# Minibinder variants against a Mucoromycotina rhodanese domain-containing protein

A histidine on a loop of this rhodanese domain-containing protein from Mucoromycotina meets both helices of the starting 69-residue minibinder. The binding effects described here, like the structures, are computed rather than measured.

Target sequence: MSSFTAPLVHDTEIIQLLKNKTKVPKKDYVIIDVRDHDFAGGNIPGAVNVPSRYFLEDVQKLIEDYKDVPQVYFHCALSQARGPKAARIYKESRHLQGIKSDQQVSVLQGGFEQWYLKHRNDPSLIENHDPDALKGLLFEHGIEE

Starting binder: MRPSESERRRRRRELERIKRKLLEILEAFEEMLRAMKEGGGSKRAIKMVSIIIHMIFRLLRFIDALLDD

Predicted complex (target, then binder):
């Protein structure tokens, strides 16, 4: 086993979970947002913020808290570094502890920034929304608001 | 040829020092943004400060990438 790399999944998979009233956050799935200083402005509904700078200290608690949750999703702002690394550490830690489980661990492709760019006008897909804090992201992508 | 262990430790300390300064600057702009929003600052000024904050996020990301190297 040369890698504990978690696969990337599209936002559509998570949206289906959010829209399914029979799926309970933190019971049927959990979204772990590892953004640090760049967390402000909004998050995916029900996401748990576990800042990447504390992730090694917190990973054991996450394993214990979510041991019976079948689907775990990690992401950061872009899902290019912090999110994949956190997911890998989580999977590796479970393996080293001898935990045998069918738990699916994946990374949201594009992170929160792509999620926001695509879904910012749907209030059911953004929690704790502060549009002013995210104007810079929109400006970077040429979006006048 | 990769840099020596000593050079990597020195580079890491320098990058972490720069990161701490950027986080201080970030906090100041976040406080300014909050004060503008509470005190009725112009929409233009709020947008400009938000852009500055976002640029600081990008700088911090580059520094984090270097720290992981």
């Amino acid at each position: 086993m040369s890698s504990f790399t978690a696969p990337l999944v599209h936002d559509t998979e998570i949206i289906q979970l959010l829209k399914n009233k029979t799926k309970v956050p933190k019971k049927d799935y959990v979204i772990i947002d590892v953004r640090d200083h760049d967390f402000a402005g909004g998050n995916i509904p029900g996401a748990v913020n576990v800042p990447s700078r504390y992730f090694l200290e917190d990973v054991q608690k996450l394993i214990e808290d979510y041991k019976d949750v079948p689907q775990v999703y990690f992401h950061c702002a872009l899902s290019q570094a912090r999110g994949p690394k956190a997911a890998r550490i989580y999977k590796e830690s479970r393996h080293l502890q001898g935990i045998k489980s069918d738990q699916q661990v994946s990374v949201l492709q594009g992170g929160f920034e792509q999620w926001y760019l695509k879904h910012r006008n749907d209030p059911s897909l953004i929690e704790n929304h502060d549009p002013d804090a995210l104007k810079g992201l929109l400006f970077e992508h040429g979006i006048e608001e | 040829m990769r840099p020596s262990e000593s050079e990597r430790r020195r580079r890491r300390r320098e990058l972490e020092r720069i990161k701490r300064k950027l986080l201080e600057i970030l906090e100041a702009f976040e406080e300014m943004l909050r004060a503008m929003k509470e005190g009725g600052g112009s929409k233009r000024a709020i947008k400009m400060v938000s852009i500055i904050i976002h640029m600081i996020f990008r700088l911090l990301r580059f520094i984090d990438a270097l720290l992981d190297d």

That histidine is the target's H37. The site also includes an acid-rich target stretch from D130 to E140. Each variant mutates the reference, the best binder so far, and is compared with it.

## L33F + F57Q

Binder L33, on helix 1, has no steady target contact, while F57, on helix 2, rests against target H37 and D38. The pair is predicted to boost binding and becomes the reference.

F33 packs against target D132 and A133. Q57 stays against D38 and hydrogen-bonds to the H37 backbone, and binder S50 gains backbone bonds to target A133 and G136. Added surface contact and a polar partner for the loop may both help.

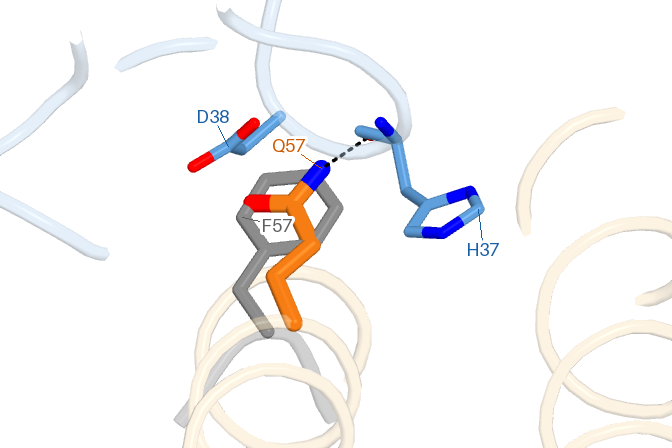
Binder mutation F57Q beside target H37 and D38, with the old side chain gray, the new one orange and target residues blue. The close-ups each come from a single predicted structure, whose polar contacts are dashed; a bond that most other predictions lack is treated as absent in the text.

## H54Q + Q57H

On helix 2, H54 lies against target G136, L137 and E140 and hydrogen-bonds to E140; Q57 bonds to the target's H37 backbone. The variant is predicted to diminish binding sharply.

It has no reliable pose. Glutamine may not replace the ring's flat packing surface, and histidine may miss the backbone bond.

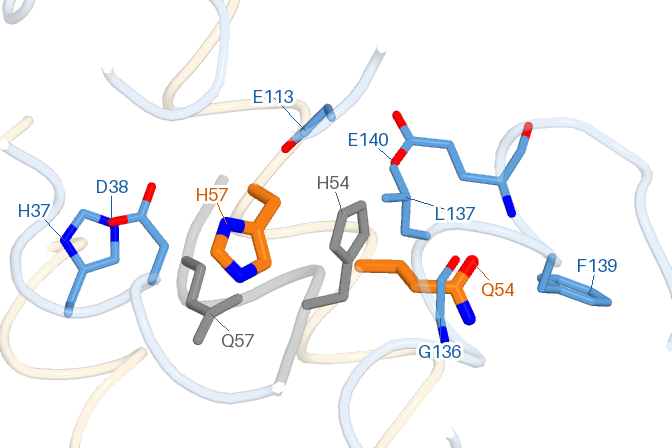
H54Q and Q57H near target H37, D38, G136, L137 and E140.

## I46M + I51V

These helix 2 isoleucines contact target D132 and F139, respectively. Replacing them is predicted to be deleterious.

Both new residues keep those partners, but binder K37 stops packing against D132. The flexible methionine or smaller valine may loosen the fit.

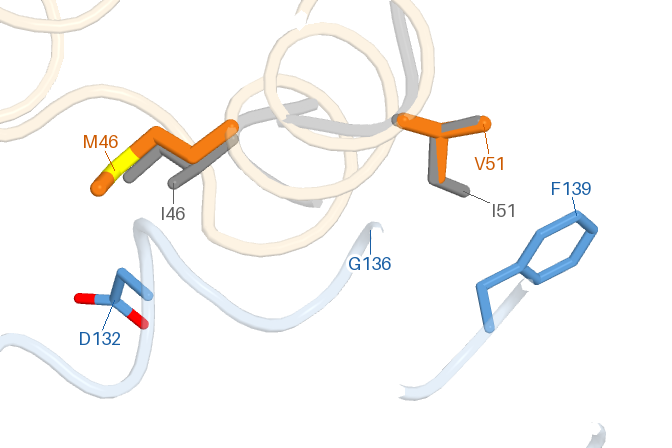
I51V and I46M with target D132, G136 and F139.

## L23A + K43T + K47P + H54L

Binder L23 contacts target H37, K43 grazes D132, K47 lies against K135, and H54 covers G136, L137 and E140. The combination is predicted to be strongly deleterious.

No dependable complex emerges. Proline may disrupt helix 2, and leucine cannot hydrogen-bond to target E140.

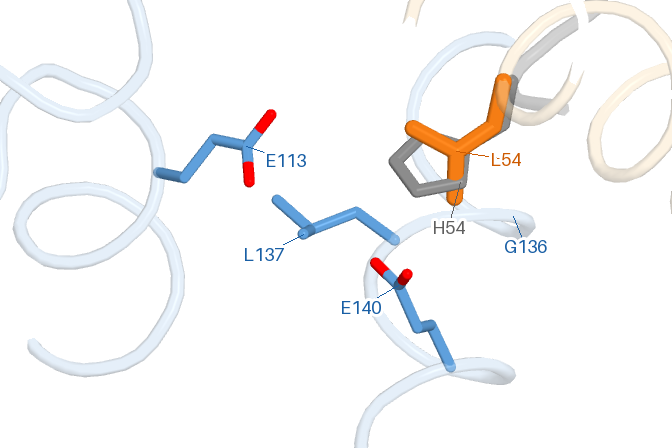
H54L with target E113, G136, L137 and E140.

## L23W + K37E + Q57M

Binder L23 and Q57 meet target H37, while K37, on helix 1, forms salt bridges with target D130 and D132. These mutations are predicted to diminish binding greatly.

The pose is uncertain. Glutamate would face like charges, and methionine lacks the amide that bonds to the target backbone.

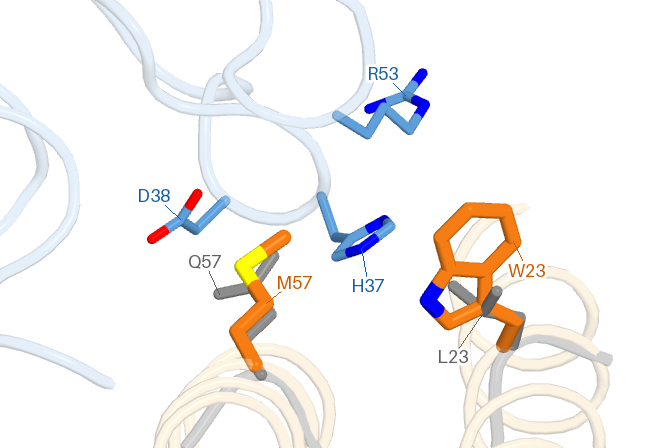
L23W and Q57M overlaid on the reference pose, near target H37, D38 and R53.

## E30R + I46F + I51F + D68I

Binder E30 brushes target H37, I46 and I51 contact D132 and F139, and D68, near the C-terminus, pairs with target K85. A strongly deleterious effect is predicted.

The binder cannot be placed reliably. The new rings may crowd the interface, and isoleucine offers K85 no opposite charge.

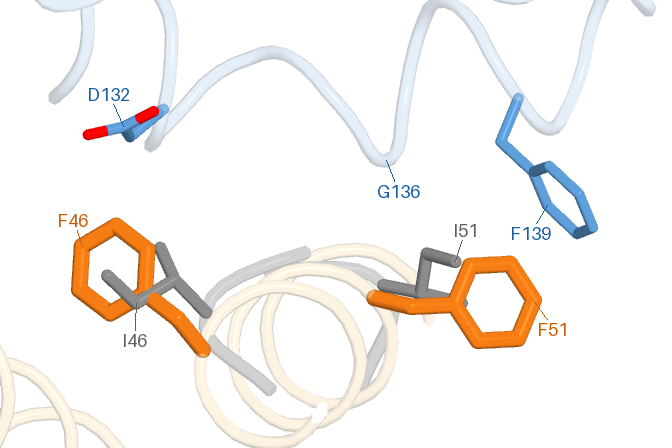
I51F and I46F with target D132, G136 and F139.

## E30H + S50W

Binder E30 only skims target H37, whereas S50, on helix 2, hydrogen-bonds to the backbone of target D132, A133 and G136. This pair is predicted to diminish binding severely.

No convincing pose remains. Serine sits so close to the target backbone that tryptophan probably has no room.

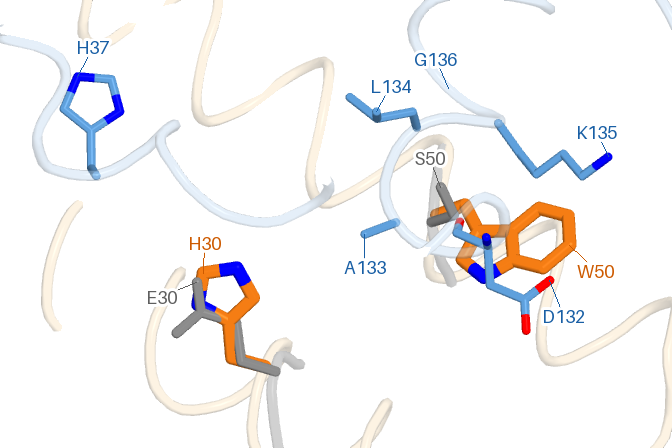
S50W and E30H with target H37 and D132 through G136.

## L23F + K37S + R61A + D68N

Binder L23 contacts target H37, K37 pairs with D130 and D132, and D68 pairs with K85. R61, on helix 2, lies against target L78, near the like-charged R82. The variant is predicted to be highly deleterious.

Its placement is unresolved, perhaps because neutral residues at 37 and 68 give up salt bridges at both ends of the interface.

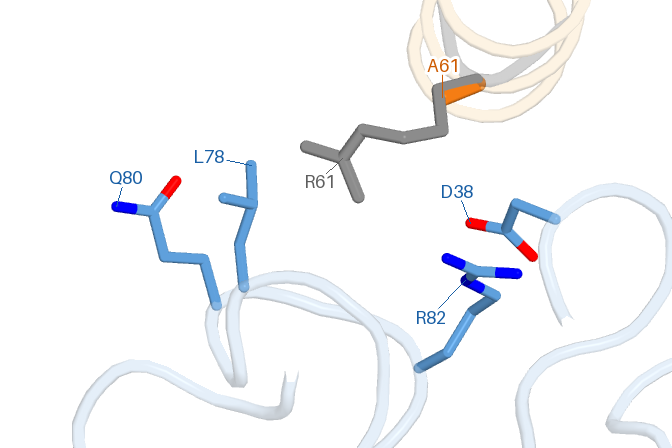
R61A overlaid on the reference pose, with target D38, L78, Q80 and R82.

## L23F + H54F + L60W

Binder L23 and L60 flank target H37, and H54 both packs and hydrogen-bonds at E140. The aromatic replacements are predicted to diminish binding substantially.

F23 retains the H37 contact, but W60 lies against target D36 instead. F54 keeps the packing on G136, L137 and E140 without the hydrogen bond, suggesting that a ring alone may not suffice.

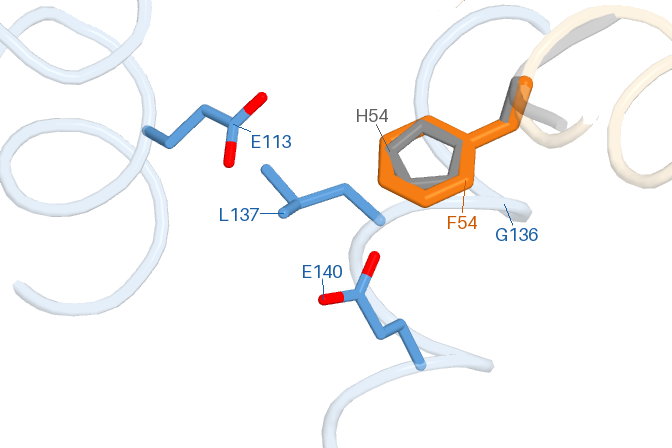
H54F with target E113, G136, L137 and E140.

## L23M + L26R + F33N + R61L

Binder L23 contacts target H37 and L26 grazes it; F33 covers D132 and A133, and R61 meets L78. Together the mutations are predicted to be strongly deleterious.

R26 bonds to the target's H37 backbone, but M23 and N33 have no steady contact and L61 only brushes H37, D38 and R82. Binder S50 loses its bonds to A133 and G136. Reduced helix 1 packing plausibly outweighs the new bond.

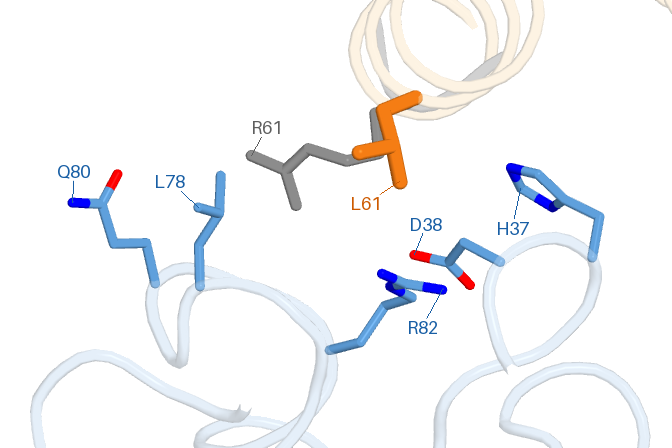
R61L with target H37, D38, L78, Q80 and R82.

## Q57I + D68A

Binder Q57 bonds to the target's H37 backbone, and D68 pairs with target K85. The double mutation is predicted to diminish binding greatly.

No trustworthy pose results, possibly because neither nonpolar side chain can make those polar interactions.

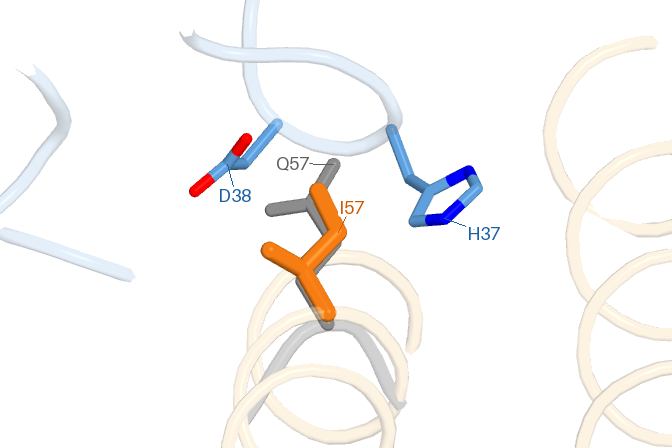
Q57I overlaid on the reference pose, beside target H37 and D38.

## K37H + L60T + R61F

Binder K37 pairs with target D130 and D132, L60 contacts target H37, and R61 meets L78. Changing them is predicted to be severely deleterious.

The binding arrangement is unclear. A mostly neutral histidine is probably a poor partner for the aspartates, and threonine offers less nonpolar surface than leucine.

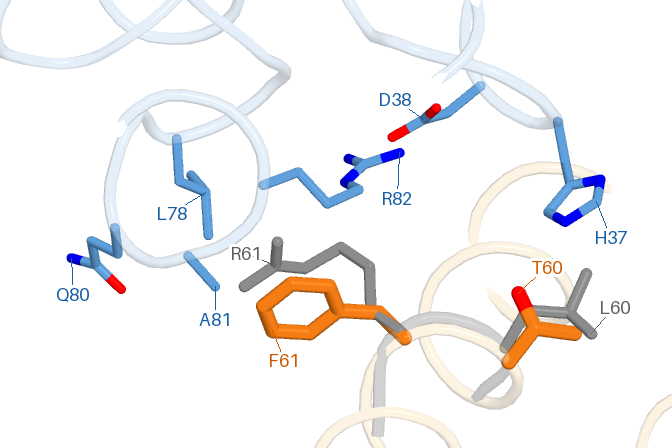
R61F and L60T overlaid on the reference pose, near target H37, D38, L78 and R82.

## F33M + H54R

Binder F33 covers target D132 and A133, while H54 sits against G136, L137 and E140. This variant is predicted to diminish binding sharply.

M33 touches only D132, and binder S50 loses its A133 bond. R54 forms salt bridges with target E113 and E140, but binder R58 loses its own with E113. The neighboring arginines may compete for that acid.

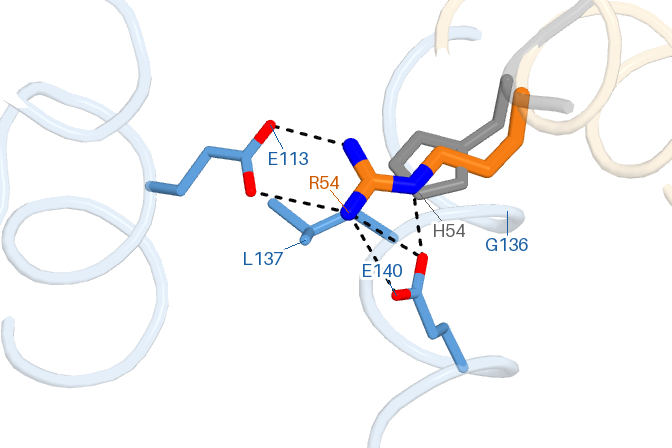
H54R with target E113, G136, L137 and E140.

## L26I + Q57E + R61Y

Binder L26 brushes target H37, Q57 bonds to its backbone and rests against D38, and R61 contacts L78. The prediction is strongly deleterious.

There is no well-defined pose. Glutamate lacks glutamine's hydrogen-bond donor and may be repelled by target D38.

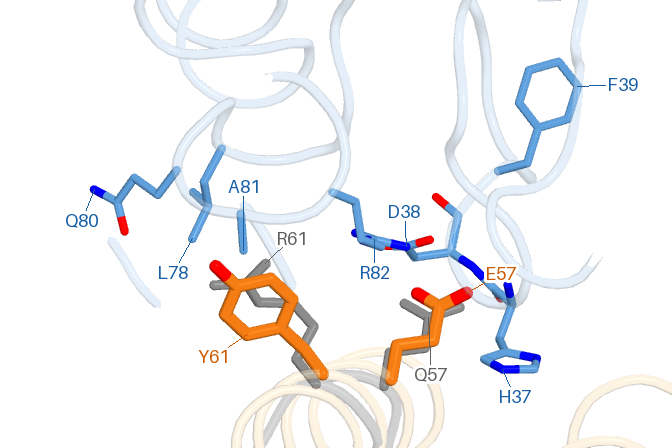
Q57E and R61Y overlaid on the reference pose, near target H37, D38, L78 and R82.

## S50A + L60I + D68E

Binder S50 bonds to the backbone of target D132, A133 and G136, L60 contacts H37, and D68 pairs with K85. The set is predicted to be beneficial and becomes the new reference.

I60 and E68 keep their predecessors' partners, while A50 only lightly touches target D132, K135 and G136. The serine bonds thus appear dispensable. These contacts do not explain the gain, though alanine and glutamate generally favor helices.

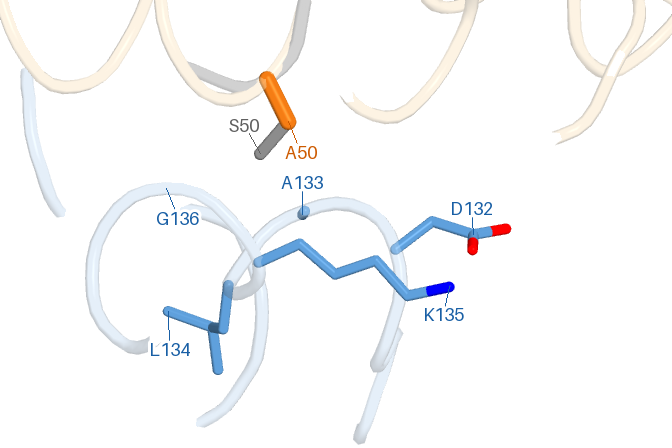
S50A with target D132 through G136.

## R58H + R61Q + D64E

On helix 2, R58 forms salt bridges with target E113 and E140. R61 now pairs with target D38 and E113 while staying near L78 and R82, and D64 grazes H37. The variant is predicted to diminish binding.

H58 hydrogen-bonds to target E113, and Q61 to D38. E64 pairs with R82 but approaches the like-charged D36. Removing both arginines may leave the target's acids short of compensating charge.

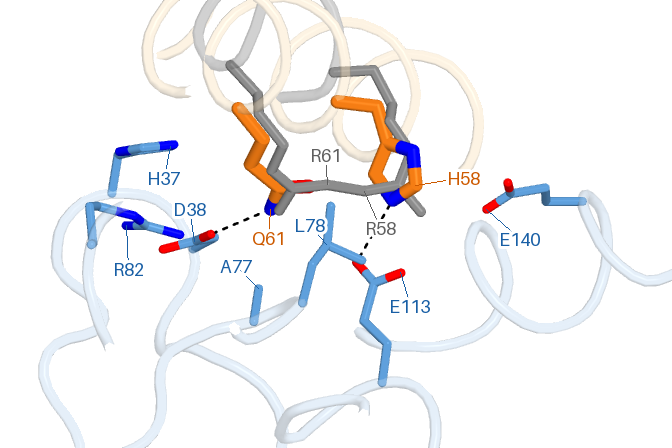
R61Q and R58H near target D38, L78, R82, E113 and E140.

## L26Y + E30L + R61D

Binder L26 now packs against target H37, E30 skims it, and R61 pairs with D38 and E113. These mutations are predicted to be roughly neutral, and the reference stands.

Y26 packs against H37 and bonds to its backbone, while binder Q57 shifts its bond to the H37 side chain. L30 has no steady contact, D61 only brushes target L78, and binder E68 loses its K85 salt bridge. The tyrosine may offset these losses.

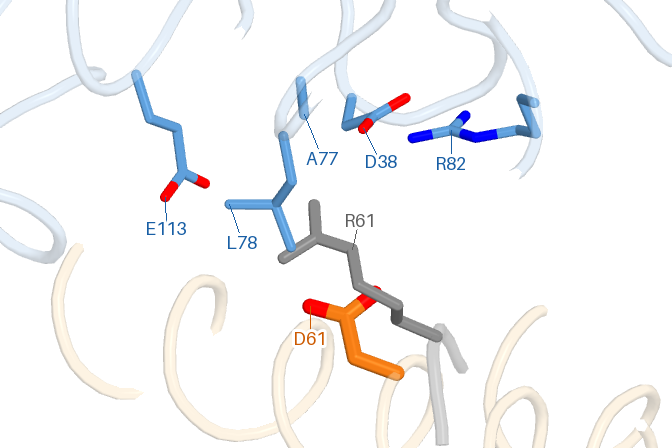
R61D with target D38, A77, L78, R82 and E113.

## R12N + A28G + M32K + R61Q

Binder R12, A28 and M32, on helix 1, have no steady target contact; R61 pairs with target D38 and E113, close to R82. The combination is predicted to boost binding and is carried forward.

The helix 1 replacements also lack steady contacts, while Q61 hydrogen-bonds to D38. A neutral amide may suit this mixed-charge patch by avoiding repulsion from R82. However, R61Q also appeared in the deleterious variant with R58H + D64E, and its own contribution is never isolated.

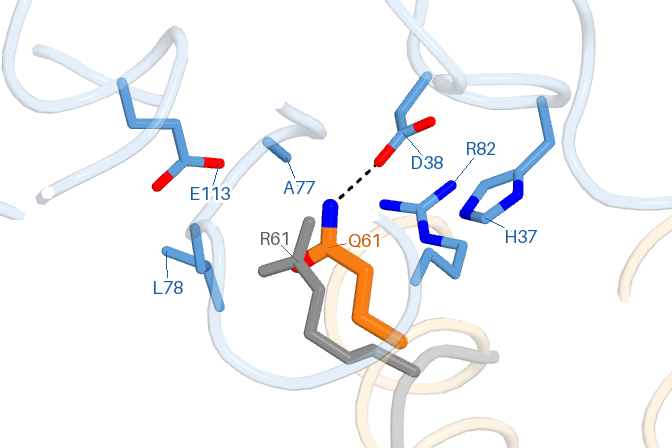
R61Q near target H37, D38, L78, R82 and E113.

## Final design

The best design carries R12N + A28G + M32K + L33F + S50A + F57Q + L60I + R61Q + D68E. It is predicted to bind far better than the starting binder, with a confidently modelled interface.

Final binder: MRPSESERRRRNRELERIKRKLLEILEGFEEKFRAMKEGGGSKRAIKMVAIIIHMIQRLIQFIDALLED

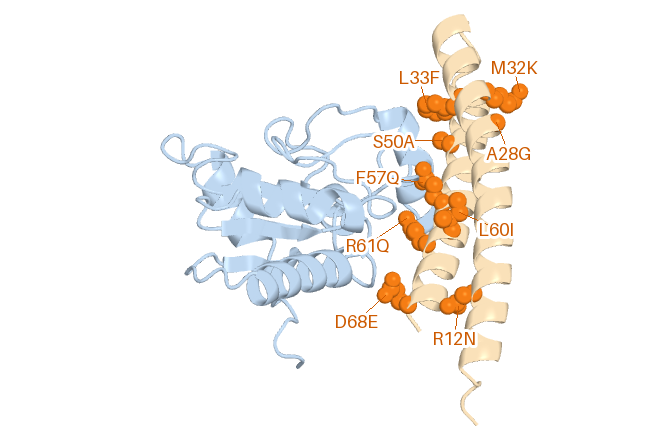
The final complex, with the target pale blue, the binder pale orange and side chains that differ from the start as orange spheres.

## What the target wants

Every variant combines mutations, so preferences at single positions are inferences.

Around target H37, the predictions favor aliphatic binder residues at 23, 26 and 60, with tyrosine apparently tolerated at 26, and glutamine at 57 to bond to the loop. Along target D132 to E140, they favor phenylalanine at 33, isoleucines at 46 and 51, a small residue at 50, and histidine at 54 for both packing and hydrogen bonding.

The favored charges are binder K37 facing target D130 and D132, R58 facing E113 and E140, and an acid at 68 facing K85. Position 61 appears not to need a positive charge, and glutamine there can bond to target D38.

The predictions argue against bulk at 50, proline within helix 2, losing the charge at 37 or 58, and replacing H54 or Q57. Extra polar contacts alone do not ensure better predicted binding.